# Side-chain changes in a minibinder against a Tamlana nuclear transport factor 2 family protein

The target was a nuclear transport factor 2 family protein from Tamlana.

Target sequence: MNKLIENISDINDLILQGKILEAFDLYYDDNVVIQENNKEGCLGKSENRKQIKRFVEAITEFRSAKPLHVTIGERITMVEWQFDLLHKTRGALNIKKVIVQEWRNNKIIGERQYFGA

Starting minibinder sequence: SDEELLREAKEAERRGDLEALVEIYERLLEIIGPNDYNQYQLEKFYKNQASPDEEERRKVRRLVLLFIEFIYERYRARR

Predicted structure:
């Protein structure tokens, strides 16, 4: 119970500081599956890291990140995020998404991201 | 008032007063009712007040202010 609270607090604090790759490296399992909406999930920490790294390196301004709601279950966390980012080729990105994370042995083994069009 | 608390928080951050920021955060939690997550954040903020590392204290001040702003925005939206 309090270890999951500690872990979600730590990862959220890193994200709030713009340290997205550090958060990923520390808290994601080597075999994690990350899925966006109804798309096929991306298997593996290495492949997911490449995609995250490309996105993060394109951010020219990290304007804000807001964890609007945090829900902590037995092995599941859910965070409603709002991000305001400036991307070098995509311009201003205003992203609102719910991130559902499944935890095992203090690592995220599965993540589902739900956001609108 | 709630608006006054947010003004106080911004001034406390500007003058580097981490202790005042944490007190304001605690008062906001008392108003909205704490949950496990924000109560743990409060406990962590209290521990971080003792840090001798000024850079760490500066980062924590920014985090406390951000959480105050998040709670204030949500609390106000309910009205």
């Amino acid at each position: 119970m309090n270890k999951l609270i500690e872990n979600i607090s730590d990862i959220n604090d890193l994200i709030l500081q713009g340290k997205i790759l550090e958060a990923f490296d520390l808290y994601y399992d080597d075999n994690v599956v990350i899925q966006e909406n109804n798309k096929e999930g991306c298997l593996g920490k290495s492949e997911n890291r490449k995609q995250i790294k490309r996105f993060v390196e394109a951010i020219t301004e990290f304007r804000s990140a807001k964890p609007l709601h945090v829900t902590i279950g037995e092995r599941i966390t859910m965070v409603e995020w709002q991000f305001d980012l400036l991307h070098k080729t995509r311009g201003a990105l205003n992203i609102k998404k719910v991130i559902v994370q499944e935890w095992r042995n203090n690592k995220i083994i599965g993540e589902r991201q739900y956001f609108g069009a | 008032s709630d608006e006054e608390l947010l003004r106080e928080a911004k001034e406390a951050e500007r003058r580097g007063d981490l202790e005042a920021l944490v007190e304001i955060y605690e008062r906001l939690l008392e108003i909205i009712g704490p949950n496990d997550y924000n109560q743990y954040q409060l406990e962590k903020f209290y521990k971080n007040q003792a840090s001798p590392d000024e850079e760490e204290r500066r980062k924590v001040r920014r985090l406390v202010l951000l959480f105050i702003e998040f709670i204030y925005e949500r609390y106000r939206a309910r009205r």

All structures and outcomes here were predicted by computation, and none was confirmed by experiment.

## 1. Tyr37Val and Leu63Gln

The starting design served as the first template. Its Tyr37, on helix 3, lay against target Ile8, Ser9, Val70 and Ile72 and hydrogen-bonded to Asn12, while its Leu63, on helix 4, touched target Leu16.

Together, Tyr37Val and Leu63Gln decreased the predicted affinity, so the template stayed. The mutant could not be placed reliably on the target. Valine lacks tyrosine's reach and hydroxyl, and glutamine makes a hydrophobic contact polar, so either change could have been responsible.

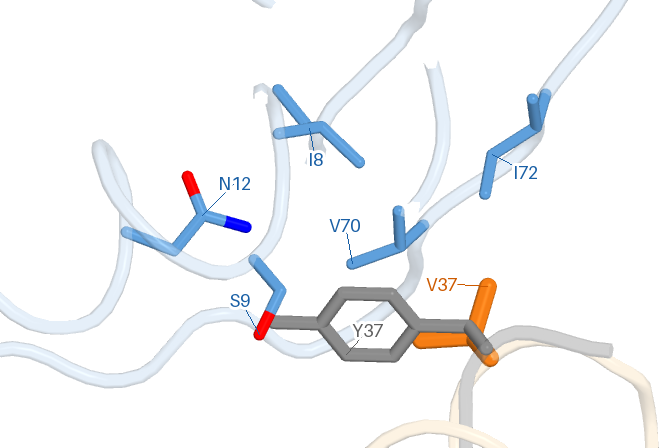
Tyr37Val overlaid on the template's pose near target Ile8, Ser9, Asn12, Val70 and Ile72, with the old side chain gray, the new one orange and target residues blue. In every panel, a dashed line is a polar contact in that particular model; the text follows the consensus of the predictions, so the two can differ.

## 2. Tyr40Leu and Glu73Met

Binder Tyr40, on helix 3, covered Ile5, Glu6 and Ser9 of a target helix. Binder Glu73, on helix 4, formed a salt bridge with Lys66 on a target strand.

Modelled binding after Tyr40Leu and Glu73Met was worse than the template's, and no trustworthy complex emerged. Losing the broad ring, the charge pair or both may explain this.

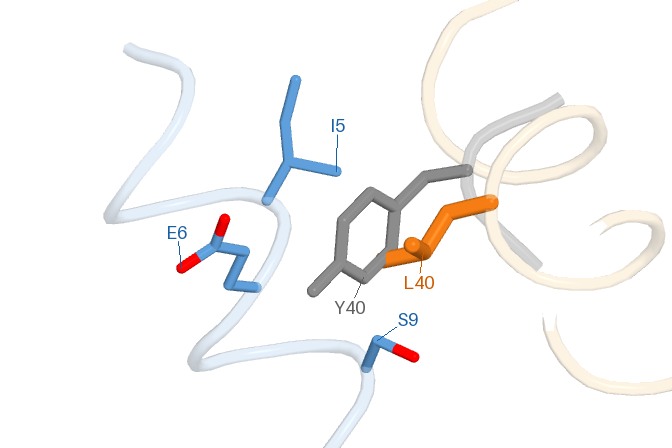
Tyr40Leu beside target Ile5, Glu6 and Ser9.

## 3. Glu73Gln and Arg74Lys

Next to Glu73 and its salt bridge, binder Arg74 rested on target Leu68 and His69, hydrogen-bonding to His69 and to the Leu68 backbone.

With Glu73Gln and Arg74Lys, affinity was expected to stay about where it was, and neither change was kept. Gln73 held target Lys66 through a hydrogen bond, while Lys74 only grazed Leu68 and His69. Apparently this template could do without the salt bridge and the arginine's hydrogen bonds.

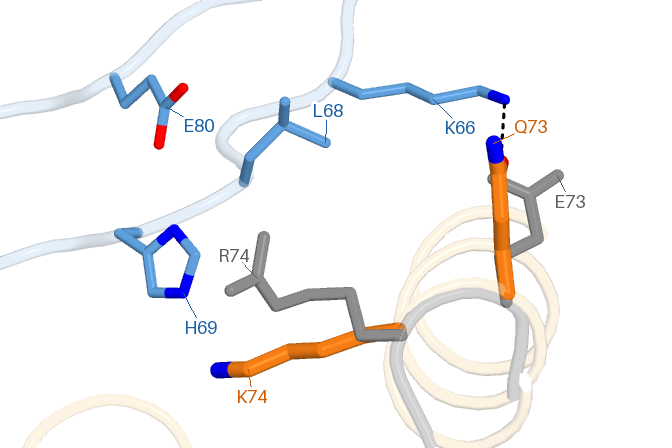
Arg74Lys and Glu73Gln with target Lys66, Leu68, His69 and Glu80.

## 4. Gln41Trp and Phe70Trp

Binder Gln41, on helix 3, hydrogen-bonded to target Ser9, and Phe70, on helix 4, sat against target Leu16, Lys66 and Pro67.

In short, the prediction for Gln41Trp with Phe70Trp was worse binding. There was no dependable pose to inspect, but the bulky indoles may have crowded the interface at one or both sites.

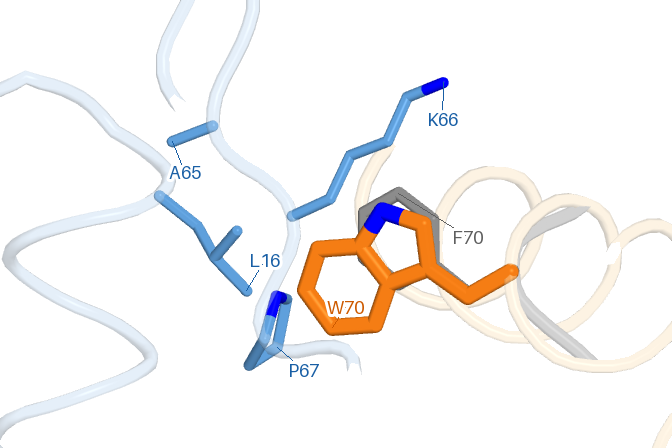
Phe70Trp overlaid on the template's pose, with target Leu16, Ala65, Lys66 and Pro67.

## 5. Tyr40Ile and Phe70Ala

This mutant replaced two binder rings: Tyr40, over target Ile5, Glu6 and Ser9, and Phe70, over target Leu16, Lys66 and Pro67.

According to the prediction, it bound about as well as the template, which was retained. Ile40 reached only target Ile5, and Ala70 touched target Leu68. Binder Leu66 now met target Lys66, binder Glu69 made a salt bridge to that same lysine, and binder Lys59 no longer sat near the like charge of target Lys19. These adjustments may have offset the lost aromatic contacts.

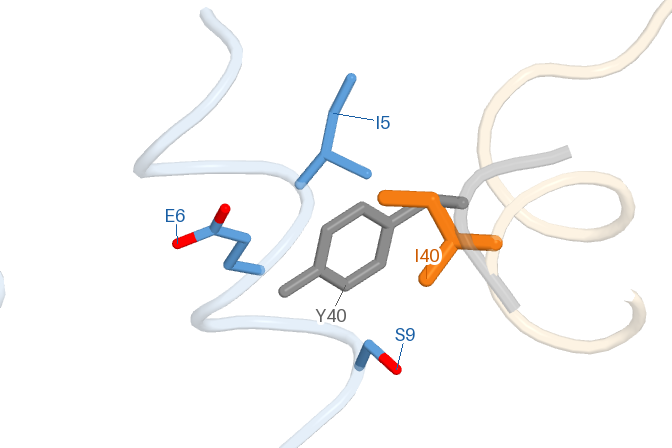
Tyr40Ile beside target Ile5, Glu6 and Ser9.

## 6. Leu66Arg and Phe70Ala

In the template, binder Leu66 had no consistent target contact. Phe70, a turn further along helix 4, touched target Leu16, Lys66 and Pro67.

The Leu66Arg and Phe70Ala mutant showed better predicted binding and became the template. Arg66 lay against target Leu16, Ala70 stayed on target Lys66 and Pro67, and binder Glu73 gained contact with target Leu68. Arginine's long aliphatic stem may have taken over the covering of Leu16 while alanine let the helix settle against the strand, though neither change was tested alone.

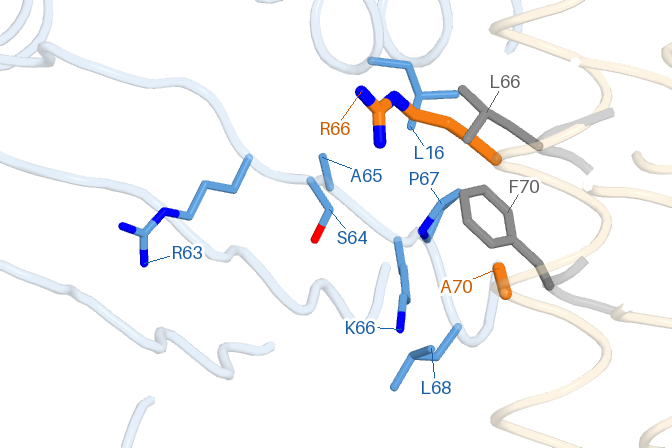
Phe70Ala and Leu66Arg with target Leu16 and the stretch from Arg63 to Leu68.

## 7. Lys10Arg

Binder Lys10, on helix 1, made no lasting contact with the target.

The Lys10Arg change did not appreciably alter the computed affinity and was not carried forward. Arginine found no partner on the target either, consistent with a conservative swap outside the interface.

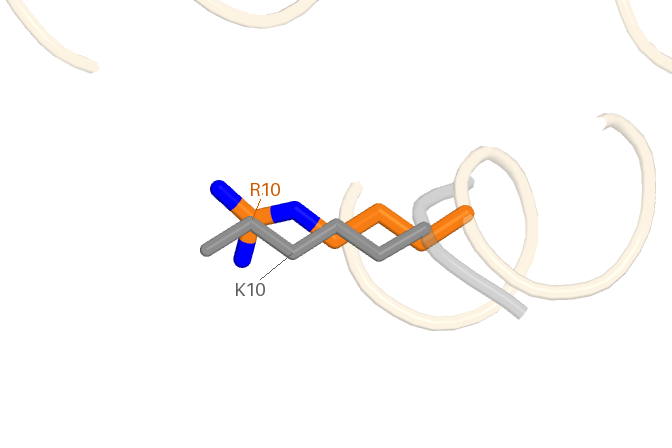
Lys10Arg, with no target residue near enough to draw.

## 8. Phe67Tyr

Binder Phe67, on helix 4, rested against target Leu16 and Pro67.

Predicted binding after Phe67Tyr was far better than the template's, and this mutant took its place. Tyr67 preserved both ring contacts and added a hydrogen bond to target Asp13. Since the only addition was a hydroxyl, the likely explanation is that it gave the carboxylate a donor at no cost to hydrophobic packing.

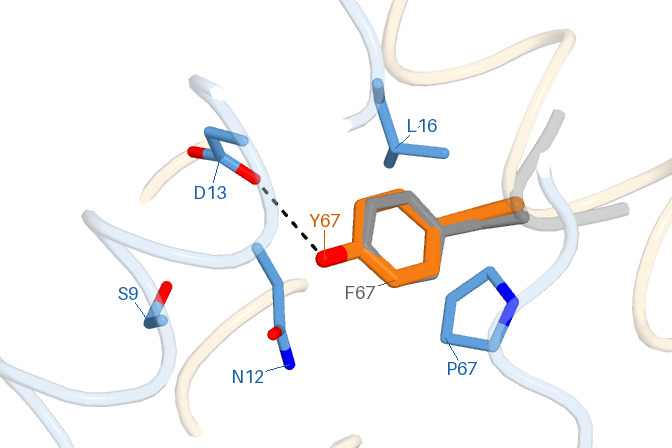
Phe67Tyr among target Ser9, Asn12, Asp13, Leu16 and Pro67.

## 9. Tyr67Ala and Glu73His

Binder Tyr67 now engaged target Asp13, Leu16 and Pro67. Binder Glu73 lay across target Lys66, Leu68 and Gln82, with a salt bridge to the lysine and a hydrogen bond to the glutamine.

With Tyr67Ala and Glu73His, affinity was expected to fall sharply. The binder moved on the target, and Ala67 lost touch with it. His73 kept target Leu68 and the bond to Gln82 but gave up Lys66. Removing the tyrosine was plausibly costly, although the histidine's share could not be separated.

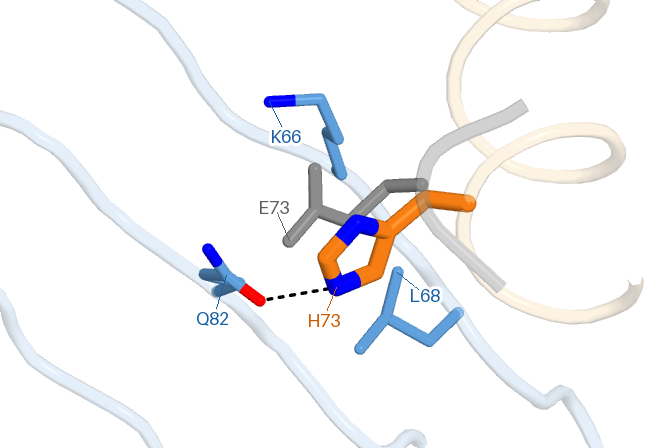
Glu73His with target Lys66, Leu68 and Gln82.

## 10. Lys59Ile and Arg74Val

These positions lay toward opposite ends of binder helix 4. Lys59 touched target Gln17, while Arg74 leaned on target His69 and hydrogen-bonded to the Leu68 backbone.

The short version for Lys59Ile with Arg74Val was much better predicted binding, and a new template. Ile59 stayed on target Gln17, Val74 fitted against target Leu68 and His69, and binder Tyr67 gained a hydrogen bond to the backbone of target Asp13. Compact hydrophobic side chains may suit these spots better than flexible cations, especially as Lys59 had been near target Lys19 in the starting design. The credit belonged to the pair.

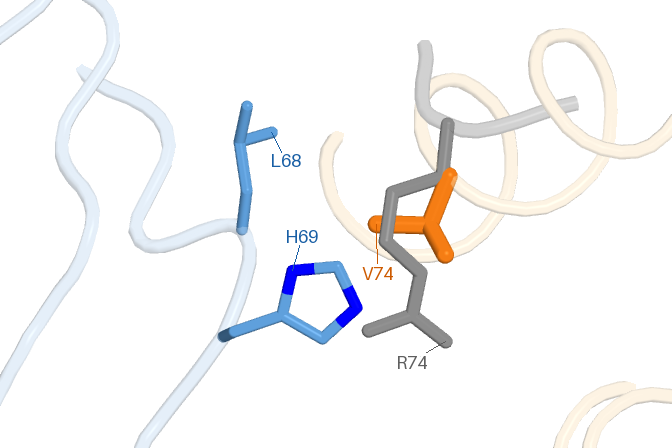
Arg74Val beside target Leu68 and His69.

## 11. Leu28Met and Tyr40Leu

Binder Leu28, on helix 2, had no regular partner on the target, whereas Tyr40 still spanned target Ile5, Glu6 and Ser9.

According to the prediction, this mutant bound far worse than the template, and its placement was uncertain. Leucine probably covered less of the target helix, and methionine may have disturbed the binder's own packing.

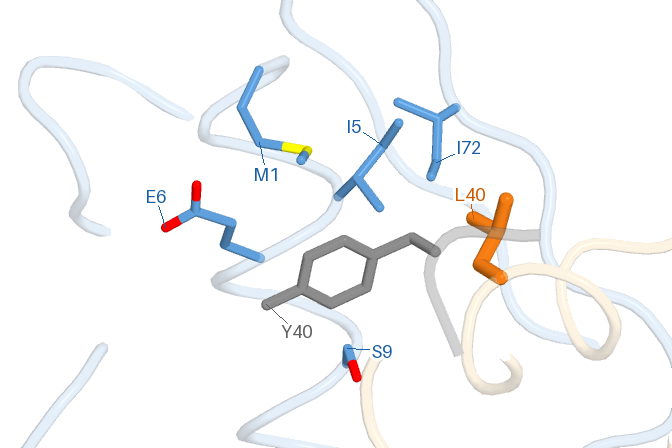
Tyr40Leu overlaid on the template's pose, with target Met1, Ile5, Glu6, Ser9 and Ile72.

## 12. Leu63Ile

Binder Leu63 nestled against Asp13 and Leu16 on the target helix.

The Leu63Ile mutant showed much poorer modelled binding and yielded no convincing pose. The two residues are equal in size and similarly hydrophobic, so shape was the likely issue: isoleucine branches closer to the backbone and may not fill the same space.

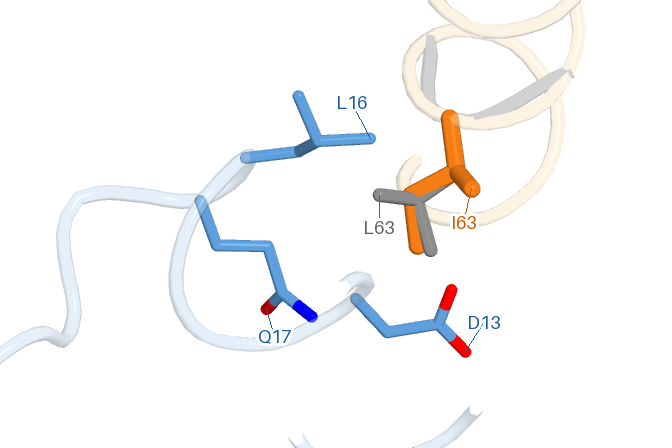
Leu63Ile overlaid on the template's pose, with target Asp13, Leu16 and Gln17.

## 13. Leu63Gln

The same binder leucine, against target Asp13 and Leu16, was next replaced by glutamine.

The Leu63Gln change greatly decreased the predicted affinity, leaving the binder without a well-defined position. An amide is presumably a poor partner for target Leu16. This change had been paired with another in the first mutant; on this template it was damaging by itself.

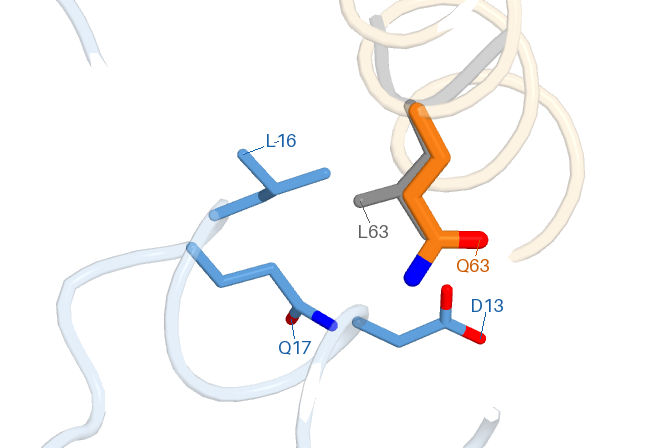
Leu63Gln superimposed on the template's pose, near target Asp13, Leu16 and Gln17.

## 14. Arg27Lys

Binder Arg27, on helix 2, did not consistently touch the target.

Computed binding after Arg27Lys was on par with that of the template, which stayed. Lysine likewise remained out of contact, and with the charge preserved there was probably little to disturb.

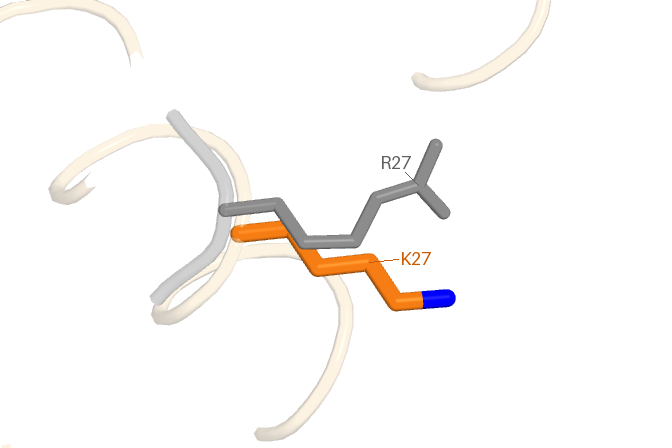
Arg27Lys, with no target residue within drawing distance.

## 15. Lys44Thr and Leu63Asn

Binder Lys44, on helix 3, hydrogen-bonded to target Ser9 and formed a salt bridge with Asp13. Binder Leu63 touched that same aspartate and target Leu16.

With Lys44Thr and Leu63Asn, affinity was expected to drop steeply, and no reliable complex was obtained. Threonine cannot make the salt bridge, and asparagine is a polar substitute for leucine. Given the sensitivity of position 63, the result said little about Lys44 itself.

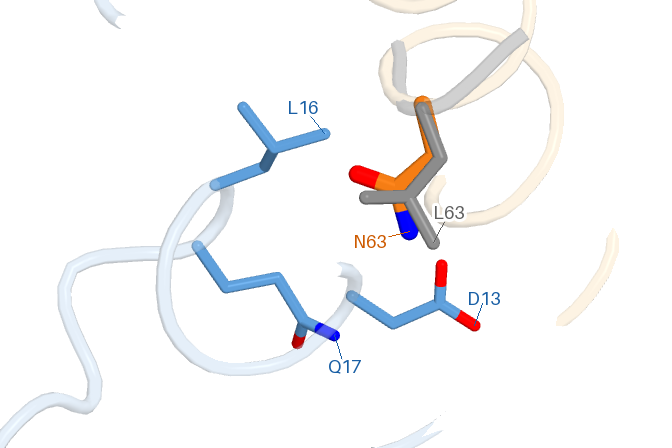
Leu63Asn overlaid on the template's pose, with target Asp13, Leu16 and Gln17.

## 16. Asp36Glu and Val64Ala

Binder Asp36, on helix 3, just brushed target Ile5, and Val64, on helix 4, had no stable target contact.

Briefly, the prediction for Asp36Glu with Val64Ala was little or no change, and neither was kept. The longer Glu36 settled onto target Ile5, while Ala64 remained unengaged. Binder Tyr67 lost its hydrogen bond to the backbone of target Asp13, suggesting that this bond was either minor or compensated.

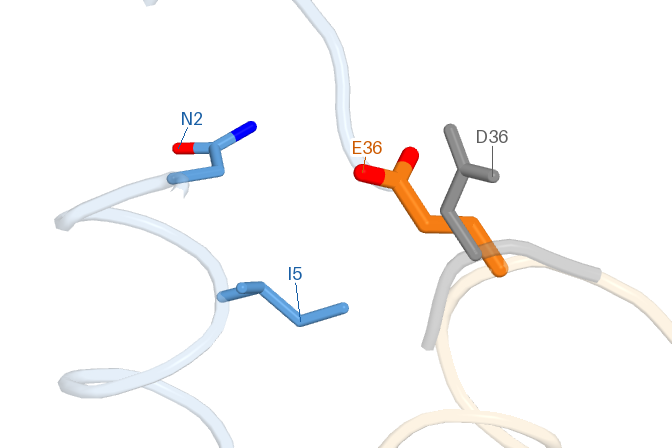
Asp36Glu beside target Asn2 and Ile5.

## 17. Phe45Ser and Asn48Gln

Phe45 and Asn48 both sat on binder helix 3, neither in sustained contact with the target.

According to the prediction, this mutant bound far worse than the template. Ser45 and Gln48 did not engage the target either, yet the binder was repositioned. Its Tyr67 lost target Pro67 and the bond to the Asp13 backbone, and its Ala70 lost target Lys66. Direct contacts at the changed sites could not explain this; Phe45 may have helped brace the binding helices.

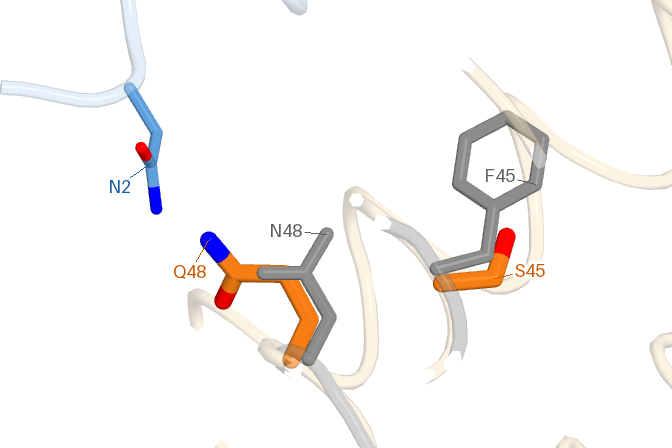
Asn48Gln and Phe45Ser with target Asn2, the template binder overlaid on the mutant's pose.

## 18. Tyr40Leu and Ser51Asn

Binder Tyr40 lay over target Ile5, Glu6 and Ser9, while Ser51 occupied a binder loop outside the contact surface.

The Tyr40Leu and Ser51Asn mutant showed poorer predicted binding. Leu40 retained only target Ile5, Asn51 found no target partner, and binder Tyr67 lost its bond to the backbone of target Asp13. Reduced coverage of the target helix would fit all three Tyr40Leu mutants, although each carried a second change. Tyr40Ile had lost the same contacts without a net penalty, perhaps because of gains elsewhere.

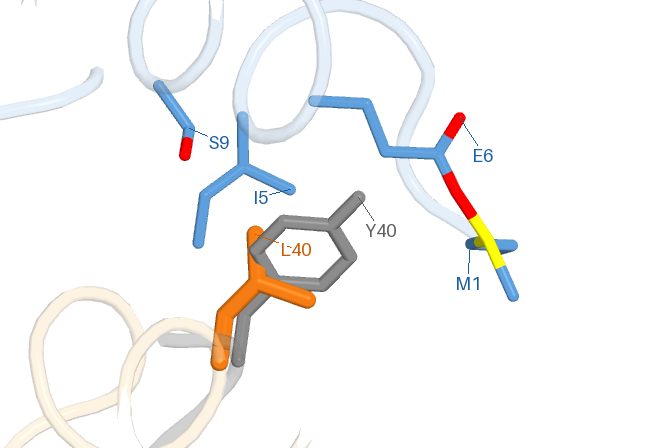
Tyr40Leu with target Met1, Ile5, Glu6 and Ser9.

## 19. Gln41Ser and Phe45Ser

Binder Gln41 hydrogen-bonded to target Ser9, and Phe45, a helical turn away, had no persistent target contact.

Together, Gln41Ser and Phe45Ser greatly decreased the predicted affinity, and the binding geometry was unresolved. Ser41 may have been too short to reach target Ser9, and the recurrence of Phe45Ser again suggested a supporting role for that ring without isolating it.

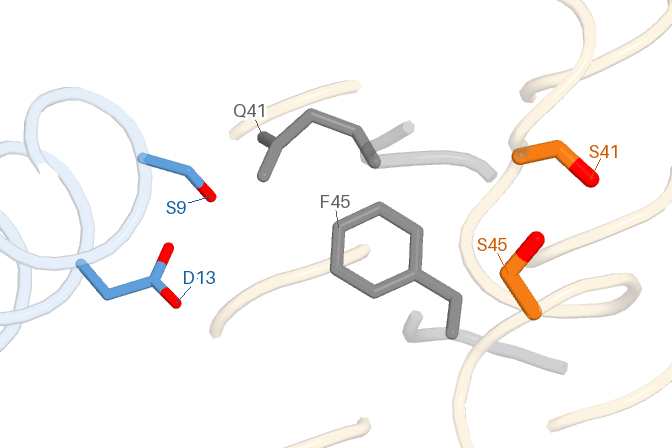
Gln41Ser and Phe45Ser overlaid on the template's pose, with target Ser9 and Asp13.

## The best design and what the target favors

The best design was mutant 10, carrying Lys59Ile, Leu66Arg, Phe67Tyr, Phe70Ala and Arg74Val. Its interface was modelled with confidence, and its predicted binding was far better than that of the starting design.

Final sequence: SDEELLREAKEAERRGDLEALVEIYERLLEIIGPNDYNQYQLEKFYKNQASPDEEERRIVRRLVLRYIEAIYEVYRARR

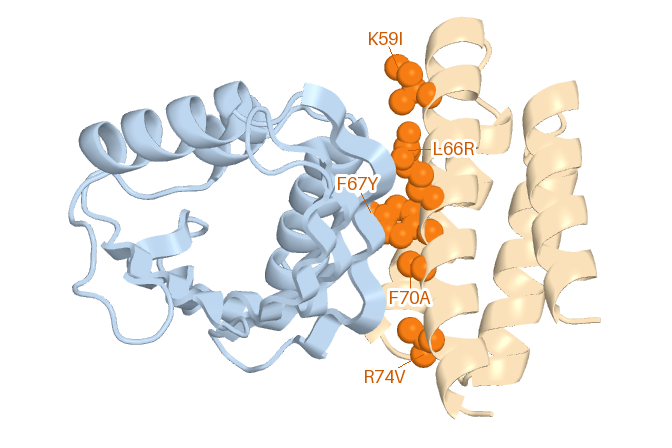
The whole final complex, with the target pale blue, the binder pale orange and side chains that differ from the start as orange spheres.

On binder helix 3, the predictions favor keeping large aromatics and long polar side chains. Tyr37 spans the target's helix and strand and bonds to Asn12, while Tyr40 covers target Ile5, Glu6 and Ser9. Gln41 and Lys44 bond to target Ser9, and Lys44 also pairs with Asp13. The evidence for all four comes from paired changes.

On helix 4, the clearest preferences surround target Asp13 and Leu16: leucine at binder position 63, and tyrosine at 67 to supply both a ring and a hydrogen-bond donor. The predictions also favor, as pairs, a long Arg66 with a small Ala70, and hydrophobic Ile59 with Val74. Binder Glu73 complements target Lys66, though glutamine was tolerated in an early double mutant.

The predictions argue against polar residues or even isoleucine at binder position 63. Less directly, they discourage removing the ring at 37 or 67, placing leucine at 40, and putting tryptophans at 41 and 70 together. They also favor leaving Phe45 intact, since a residue outside the interface may still hold the binding surface in shape.